# Substitutions in a minibinder against a TetR family regulator

The target is a TetR family transcriptional regulator from Cystobacterineae. Its site consists of several helices and adjoining loops, with both nonpolar and charged side chains.

Target sequence: MSSDPRTAIMGAAGEVFARFGFKKASVEDIARRAGVGKGSIYLHFESKEALFEACVERAHDESLAELNARVRRAKTPEAQVRAYIQCKQEQHTREPAGHRLELSTIFELGLQAAHLLPKMLENDAAVLARILEEGVEQGVFTVAEPRSVARGFVSLLSQLTIKFMPDGTGAALMESVDRCFDIFIRGLLKQPPH

The 93-residue starting minibinder: SDPDSGEGREMDNLRVYIGLFESLQTLINLDKASGGDTGDPAVQEQIDELVRFAKAHEDDPEKLQIVINNVKDFNRANGRSPAIEVLIRRLEE

Modelled complex:
Amino acid sequence: MSSDPRTAIMGAAGEVFARFGFKKASVEDIARRAGVGKGSIYLHFESKEALFEACVERAHDESLAELNARVRRAKTPEAQVRAYIQCKQEQHTREPAGHRLELSTIFELGLQAAHLLPKMLENDAAVLARILEEGVEQGVFTVAEPRSVARGFVSLLSQLTIKFMPDGTGAALMESVDRCFDIFIRGLLKQPPH
Amino acid sequence: SDPDSGEGREMDNLRVYIGLFESLQTLINLDKASGGDTGDPAVQEQIDELVRFAKAHEDDPEKLQIVINNVKDFNRANGRSPAIEVLIRRLEE
């Protein structure tokens, strides 16, 4: 298998960053896990910072590609909104129970990625905004400010991760949240004439 | 087969951070909407959720202090919201 060294390096780096955070992550450890020399990492990435940013961007691109694929399979604007919500819920709740959170590590990684987050959130919101805009064009939805609504909904979906982390209460809240999403979707629909 | 099992864990941490970031922004927005009334029920509910999450997921006092310091830095960079000051005090308890 002619593995792409860049891909192998990024895979190893993602593991090291997730386990040790940004500061403690060592390029030597990443090289060892990737099966390459340390110099090979610097042939592909200018720095540990650049490597981390590449890992984040790749993971987001994969997440966004999954989202777009799910939306494209749905045939109507309403079904596309439901597919969007379901995909985002699955992405936010996919983490296995064996993955321990360490909040200090999460903050360190998040602060290191902070300059990337606005664009990542904008990209996610743009997918939903396009669905809403197309639904308005088709006469299915009534939404005055699709981009603003989409951005607000992305914020809401992102916060579900905080509410549903494994503490034993998340499943009960999910049914209430699903009902709220159903009301949201119904609120998008253009009312039929009387 | 799980060809991307190691690659997904970095995004899991970022999704949690994004949730925290959006929750803090929501707290700032609720605080502004209430006219700075940190006793407003929506403000208090958001603070309660953030405190419960942080204390449930960080029981090492030194590591919790790192989180608290980062929230302080966030608040300083985002206009020093009174509601986030309340959150900080609750985390220090």

Every structure and binding outcome described here is computed, not measured. Each design is made from and compared with the template, meaning the best design so far.

## E49F

What does E49F do in binder helix 2?

It is predicted to be harmless, and the template stays. Glutamate only grazes target K163, while phenylalanine rests against I162 and K163. Losses elsewhere, including binder Q46's hydrogen bond to target Q159, may offset that gain.

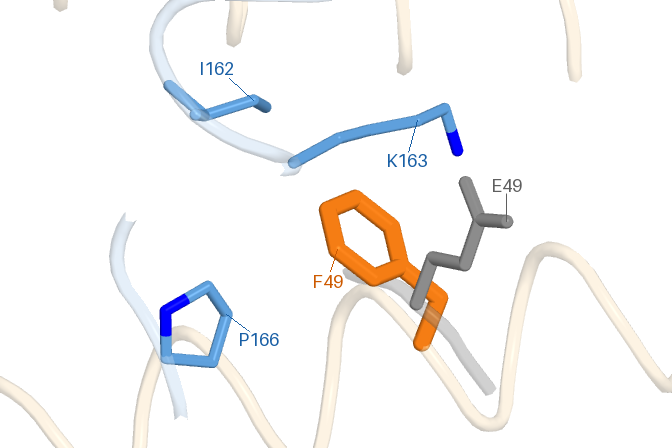
E49F beside target I162, K163 and P166, with the old side chain gray, the new one orange and target residues blue. These views use one predicted model apiece and draw its polar contacts as dashes; only those that persist from model to model count as bonds in the text.

## G6S and R15T

How do G6S and R15T fare in helix 1?

The pair scores level with the template and is not kept. Position 6 remains peripheral. Threonine retains arginine's contact with target H92 but loses its hydrogen bonds to S63 and the Q91 backbone, which appear dispensable here.

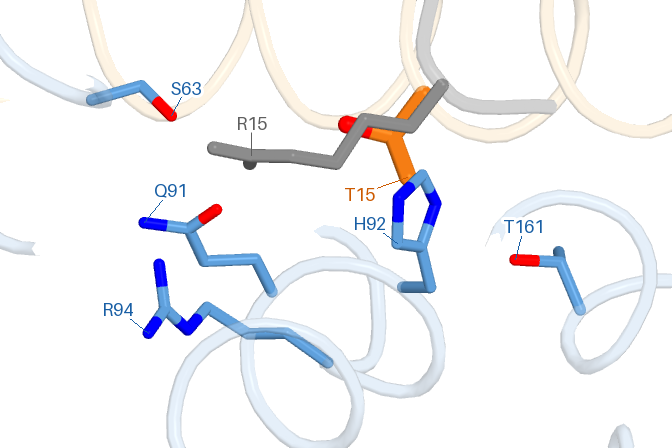
R15T near target S63, Q91 and H92.

## Q46N and E58A

What follows from Q46N in helix 2 with E58A in the next loop?

Predicted binding is far weaker. In the template, binder Q46 hydrogen-bonds to target Q159, and binder E58 to the backbone of target L103. Shorter side chains could lose both bonds, but no reliable complex emerges, and neither substitution is isolated.

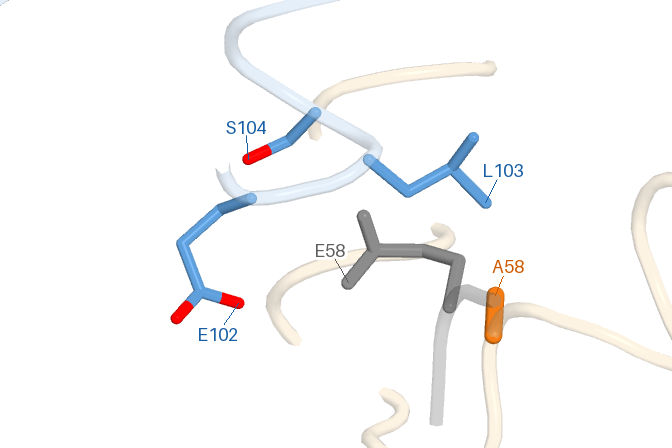
E58A near target E102, L103 and S104.

## Y17Q

Can helix 1 take Y17Q?

The calculation strongly disfavors it. Tyrosine lies against target I106, F107, G110 and L117, whereas the glutamine design has no dependable placement. A smaller, polar side chain probably covers this nonpolar patch poorly.

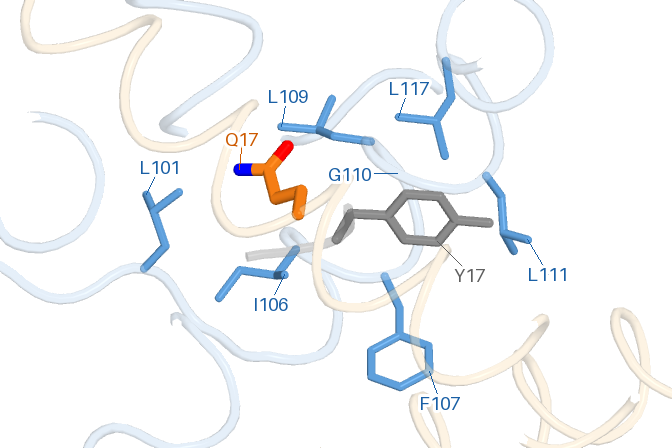
Y17Q among target I106, F107, G110 and L117.

## E22S

What happens with E22S, further along helix 1?

It is predicted to destabilize the complex greatly. Glutamate forms a salt bridge with target R151, hydrogen-bonds to S155 and touches Q159. Serine is probably too short to span them, though its position is uncertain.

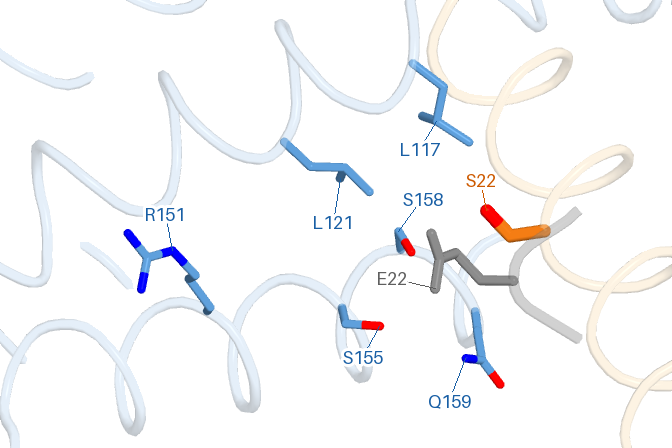
E22S near target R151, S155 and Q159.

## F53Y

Does the hydroxyl added by F53Y matter?

Yes, it is predicted to be very harmful. This helix 2 phenylalanine nestles against target L103, I162 and M165. The tyrosine design cannot be placed reliably, perhaps because burying a hydroxyl among nonpolar groups is costly.

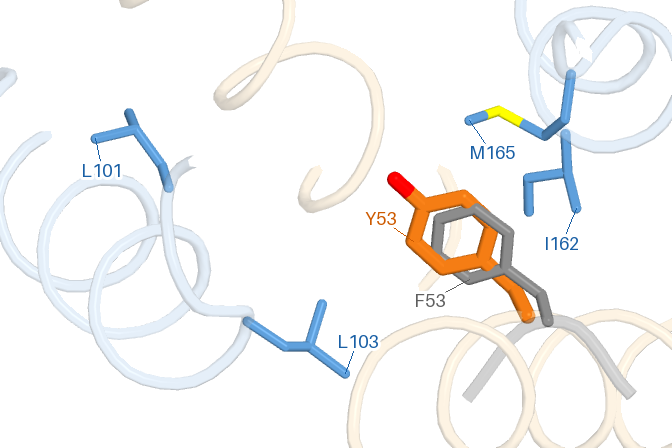
F53Y among target L103, I162 and M165.

## E7Q

What if E7Q removes a charge early in helix 1?

Predicted binding is about the same, so the template stands. A hydrogen bond to target R58 replaces the salt bridge and seems to suffice, although binder R15 loses its bond to target S63.

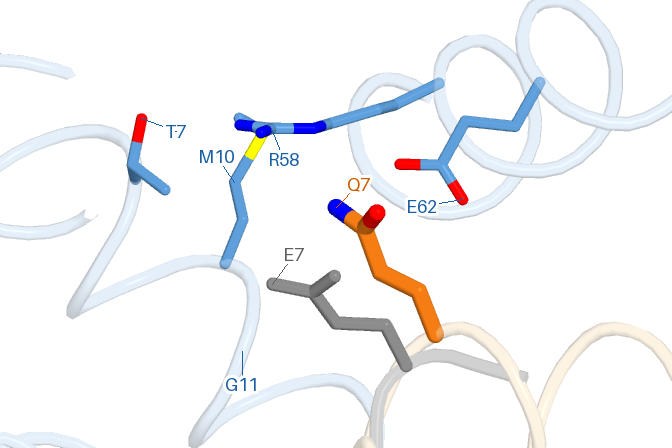
E7Q near target G11 and R58.

## E22N and K63N

How does E22N combine with K63N in helix 3?

The design scores far below the template, with no trustworthy arrangement of the chains. Binder E22 and K63 form salt bridges with target R151 and E102, respectively. Asparagine lacks their charge and reach, and either substitution could be responsible.

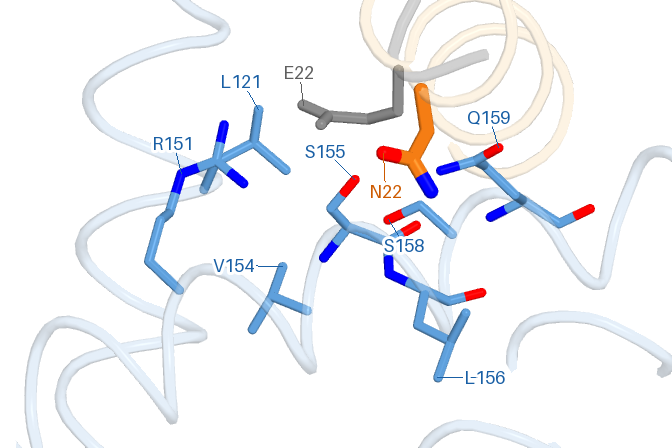
E22N laid onto the earlier design's pose, near target R151, S155 and Q159.

## D12H

What is the effect of D12H in helix 1?

It is predicted to be helpful and enters the template. Aspartate skims target E95 and P96, while histidine rests on P96 and hydrogen-bonds to the R94 backbone. Binder P3 and D4 also gain contacts with target R94 and A97, suggesting a better fit along this loop.

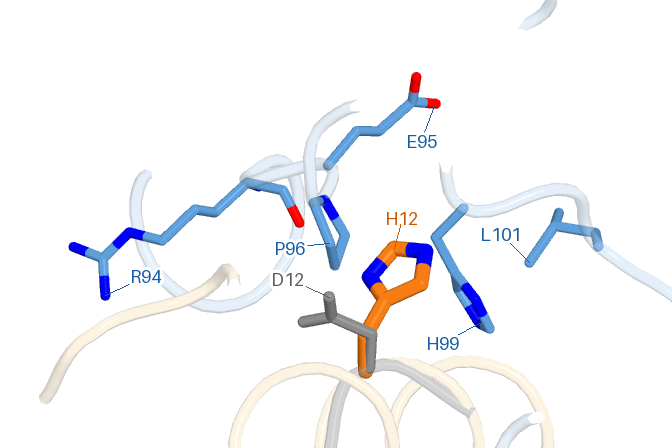
D12H beside target R94, E95 and P96.

## S1W and G19T

Is there room for S1W and G19T?

The pair is heavily disfavored by the calculation, leaving the binding mode unresolved. Binder S1 brushes target E62 and R94, and binder G19, in helix 1, lies near target S158, Q159 and I162. Threonine may crowd that surface, but tryptophan could also contribute.

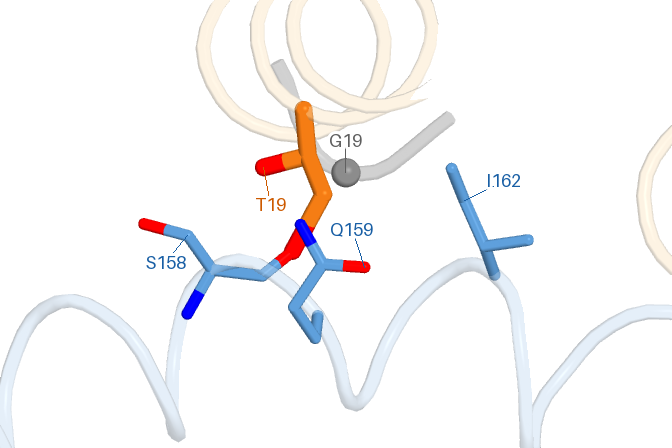
G19T facing target S158, Q159 and I162.

## L20M

How does helix 1 respond to L20M?

Predicted binding is much weaker. Leucine fits against target F107 and I162, and methionine yields no convincing complex. Both are nonpolar, so leucine's branched shape may be what matters.

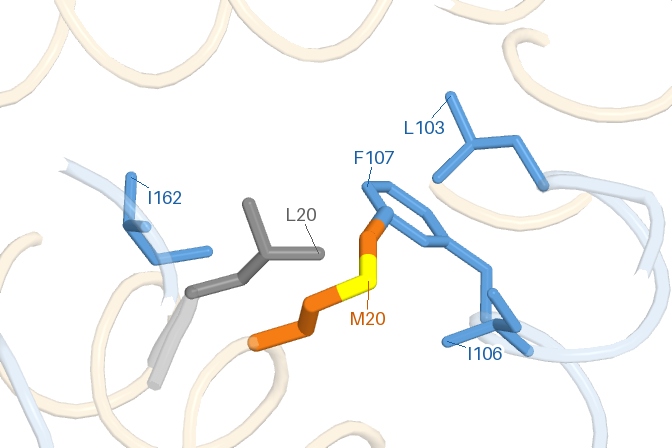
L20M near target F107 and I162.

## Y17D

What does Y17D change?

It is predicted to be severely harmful, and the binder's placement becomes uncertain. Aspartate removes the ring that covers target I106, F107, G110 and L117, and would presumably bury a charge there.

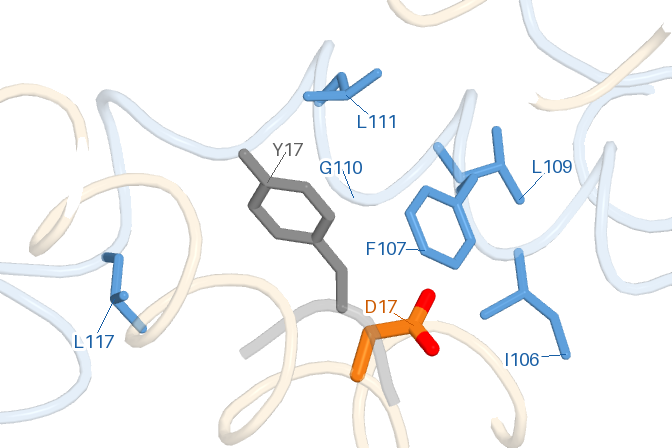
Y17D among target I106, F107, G110 and L117.

## E49F and D59S

What about E49F together with the loop substitution D59S?

The pair is favored by the calculation and carried forward. Phenylalanine again turns a glancing contact with target K163 into packing against I162 and K163. Neither residue at 59 contacts the target steadily, but binder E58 gains a hydrogen bond to the target S104 backbone. E49F alone is neutral on the starting template, so D59S or the changed background may contribute.

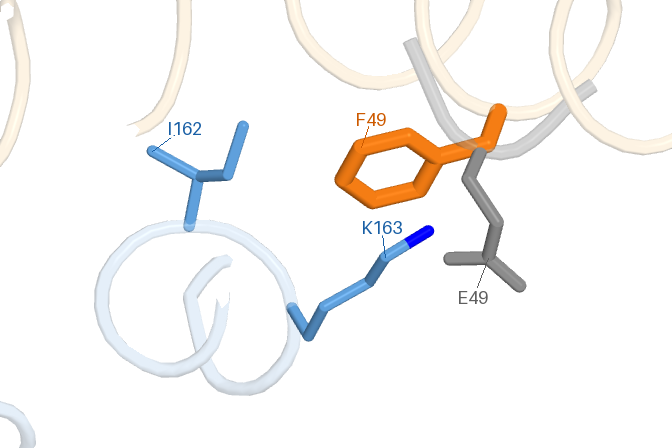
E49F beside target I162 and K163.

## E7F and V16Y

How do two aromatic substitutions in helix 1, E7F and V16Y, perform?

They are predicted to destabilize the complex sharply. Binder E7 pairs with target R58, and binder V16 sits among target L101, I106 and I162. A lost salt bridge or crowding by tyrosine could explain this, but there is no reliable structure to check.

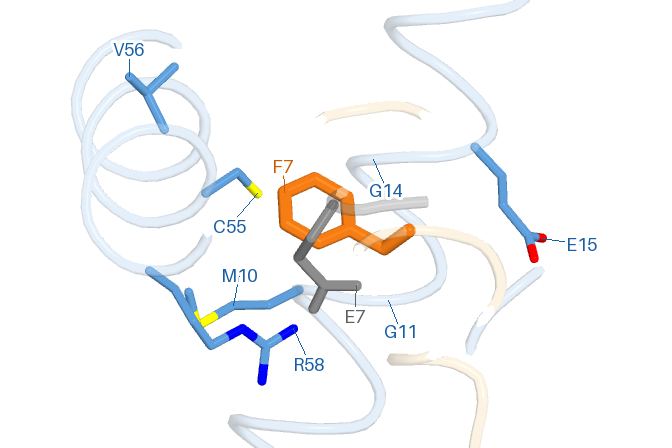
E7F near target M10, G11 and R58.

## E10L

What comes of E10L in helix 1?

Predicted binding is stronger, and this design becomes the template. Glutamate lies against target G14 and F52, while leucine meets C55, V56 and L109. These nonpolar surroundings likely suit a hydrocarbon better than a carboxylate.

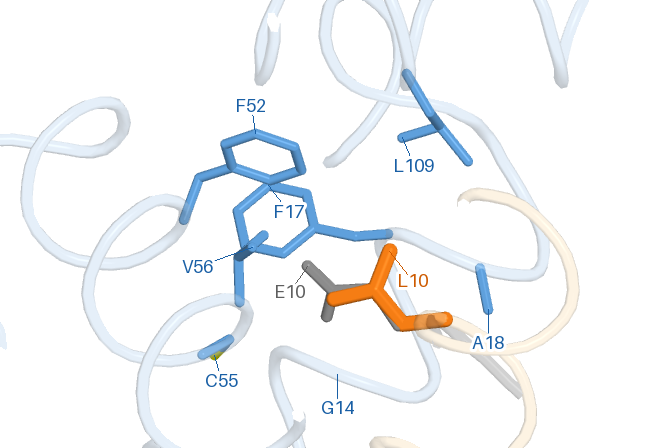
E10L among target F52, C55, V56 and L109.

## M11S

Does the neighboring substitution M11S make a difference?

It is predicted to be harmless, but is not adopted. Methionine contacts target A59, H60 and M120, whereas serine scarcely reaches A59. Binder L10 and S23 gain contacts with target G14 and Q159, which may compensate.

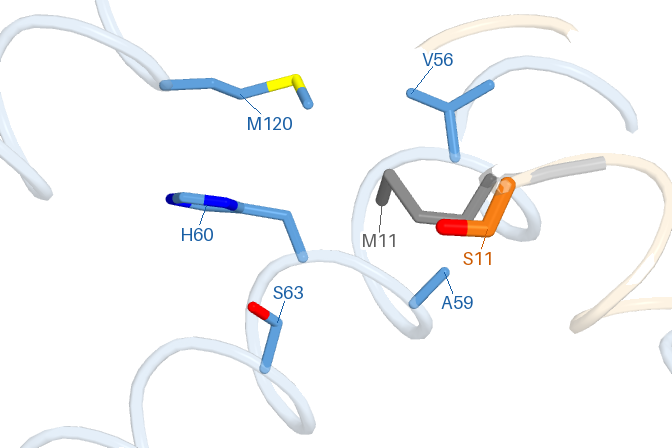
M11S near target A59, H60 and M120.

## F49I and E58S

Where do F49I and E58S leave the design?

It scores above the template and replaces it. Isoleucine keeps the packing on target I162 but not K163. Serine gives up hydrogen bonds to the target L103 and S104 backbones. Elsewhere, binder S1, E7 and R9 gain contacts with target E62, M10 and H99. The local contacts do not explain the improvement, and neither substitution can be credited alone.

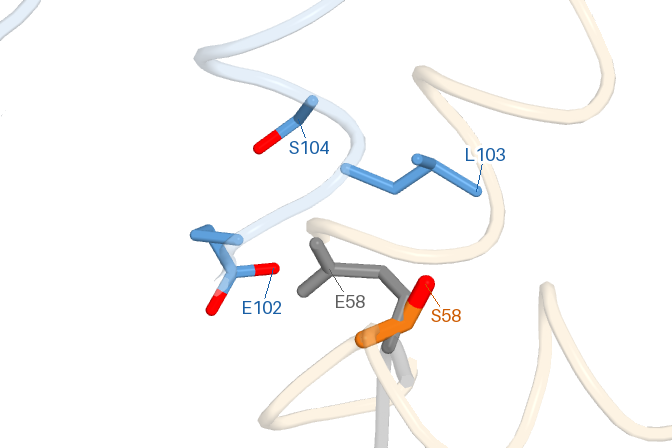
E58S near target E102, L103 and S104.

## E22Q

How does E22Q compare?

Predicted binding is essentially unchanged, and glutamate stays. Glutamine loses the hydrogen bond to target S155 but still lies against S155 and Q159. This template already lacks the salt bridge to target R151. Set beside the serine and asparagine designs, the result suggests that length matters more than charge.

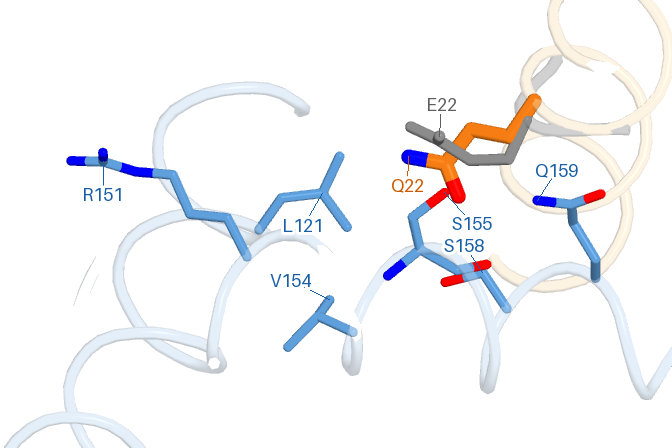
E22Q near target R151, S155 and Q159.

## What does this target want from a binder?

The best design carries E10L, D12H, E49I, E58S and D59S, and its predicted binding is far stronger than the starting design's.

Its sequence: SDPDSGEGRLMHNLRVYIGLFESLQTLINLDKASGGDTGDPAVQEQIDILVRFAKAHSSDPEKLQIVINNVKDFNRANGRSPAIEVLIRRLEE

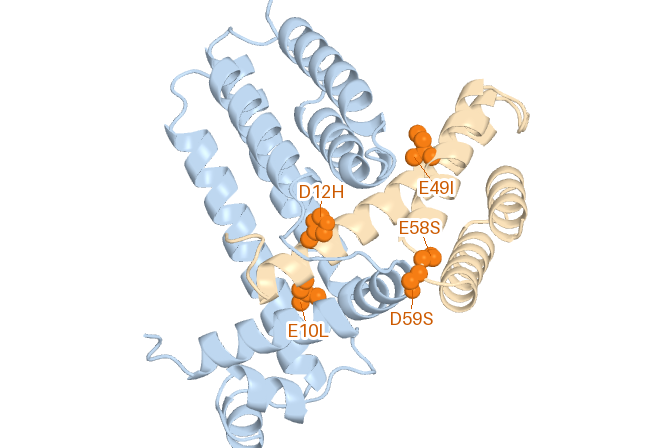
The whole final complex, with the target pale blue, the binder pale orange and side chains that differ from the start as orange spheres.

The predictions favor a nonpolar core on the binder: Y17 over target I106, F107 and L117, L20 against target L103 and F107, and F53 against target L103 and I162. They also favor leucine at binder position 10, histidine at 12 beside the target's P96 loop, and a long polar side chain, glutamate or glutamine, at 22. Binder I49, S58 and S59 are supported only in combination, while positions 7, 11 and 15 tolerate the neutral polar replacements tried.

The calculations argue against smaller polar or charged residues at 17, short ones at 22, and even the conservative L20M and F53Y. Added bulk at 16 or 19 also warrants caution, though that evidence comes only from paired substitutions.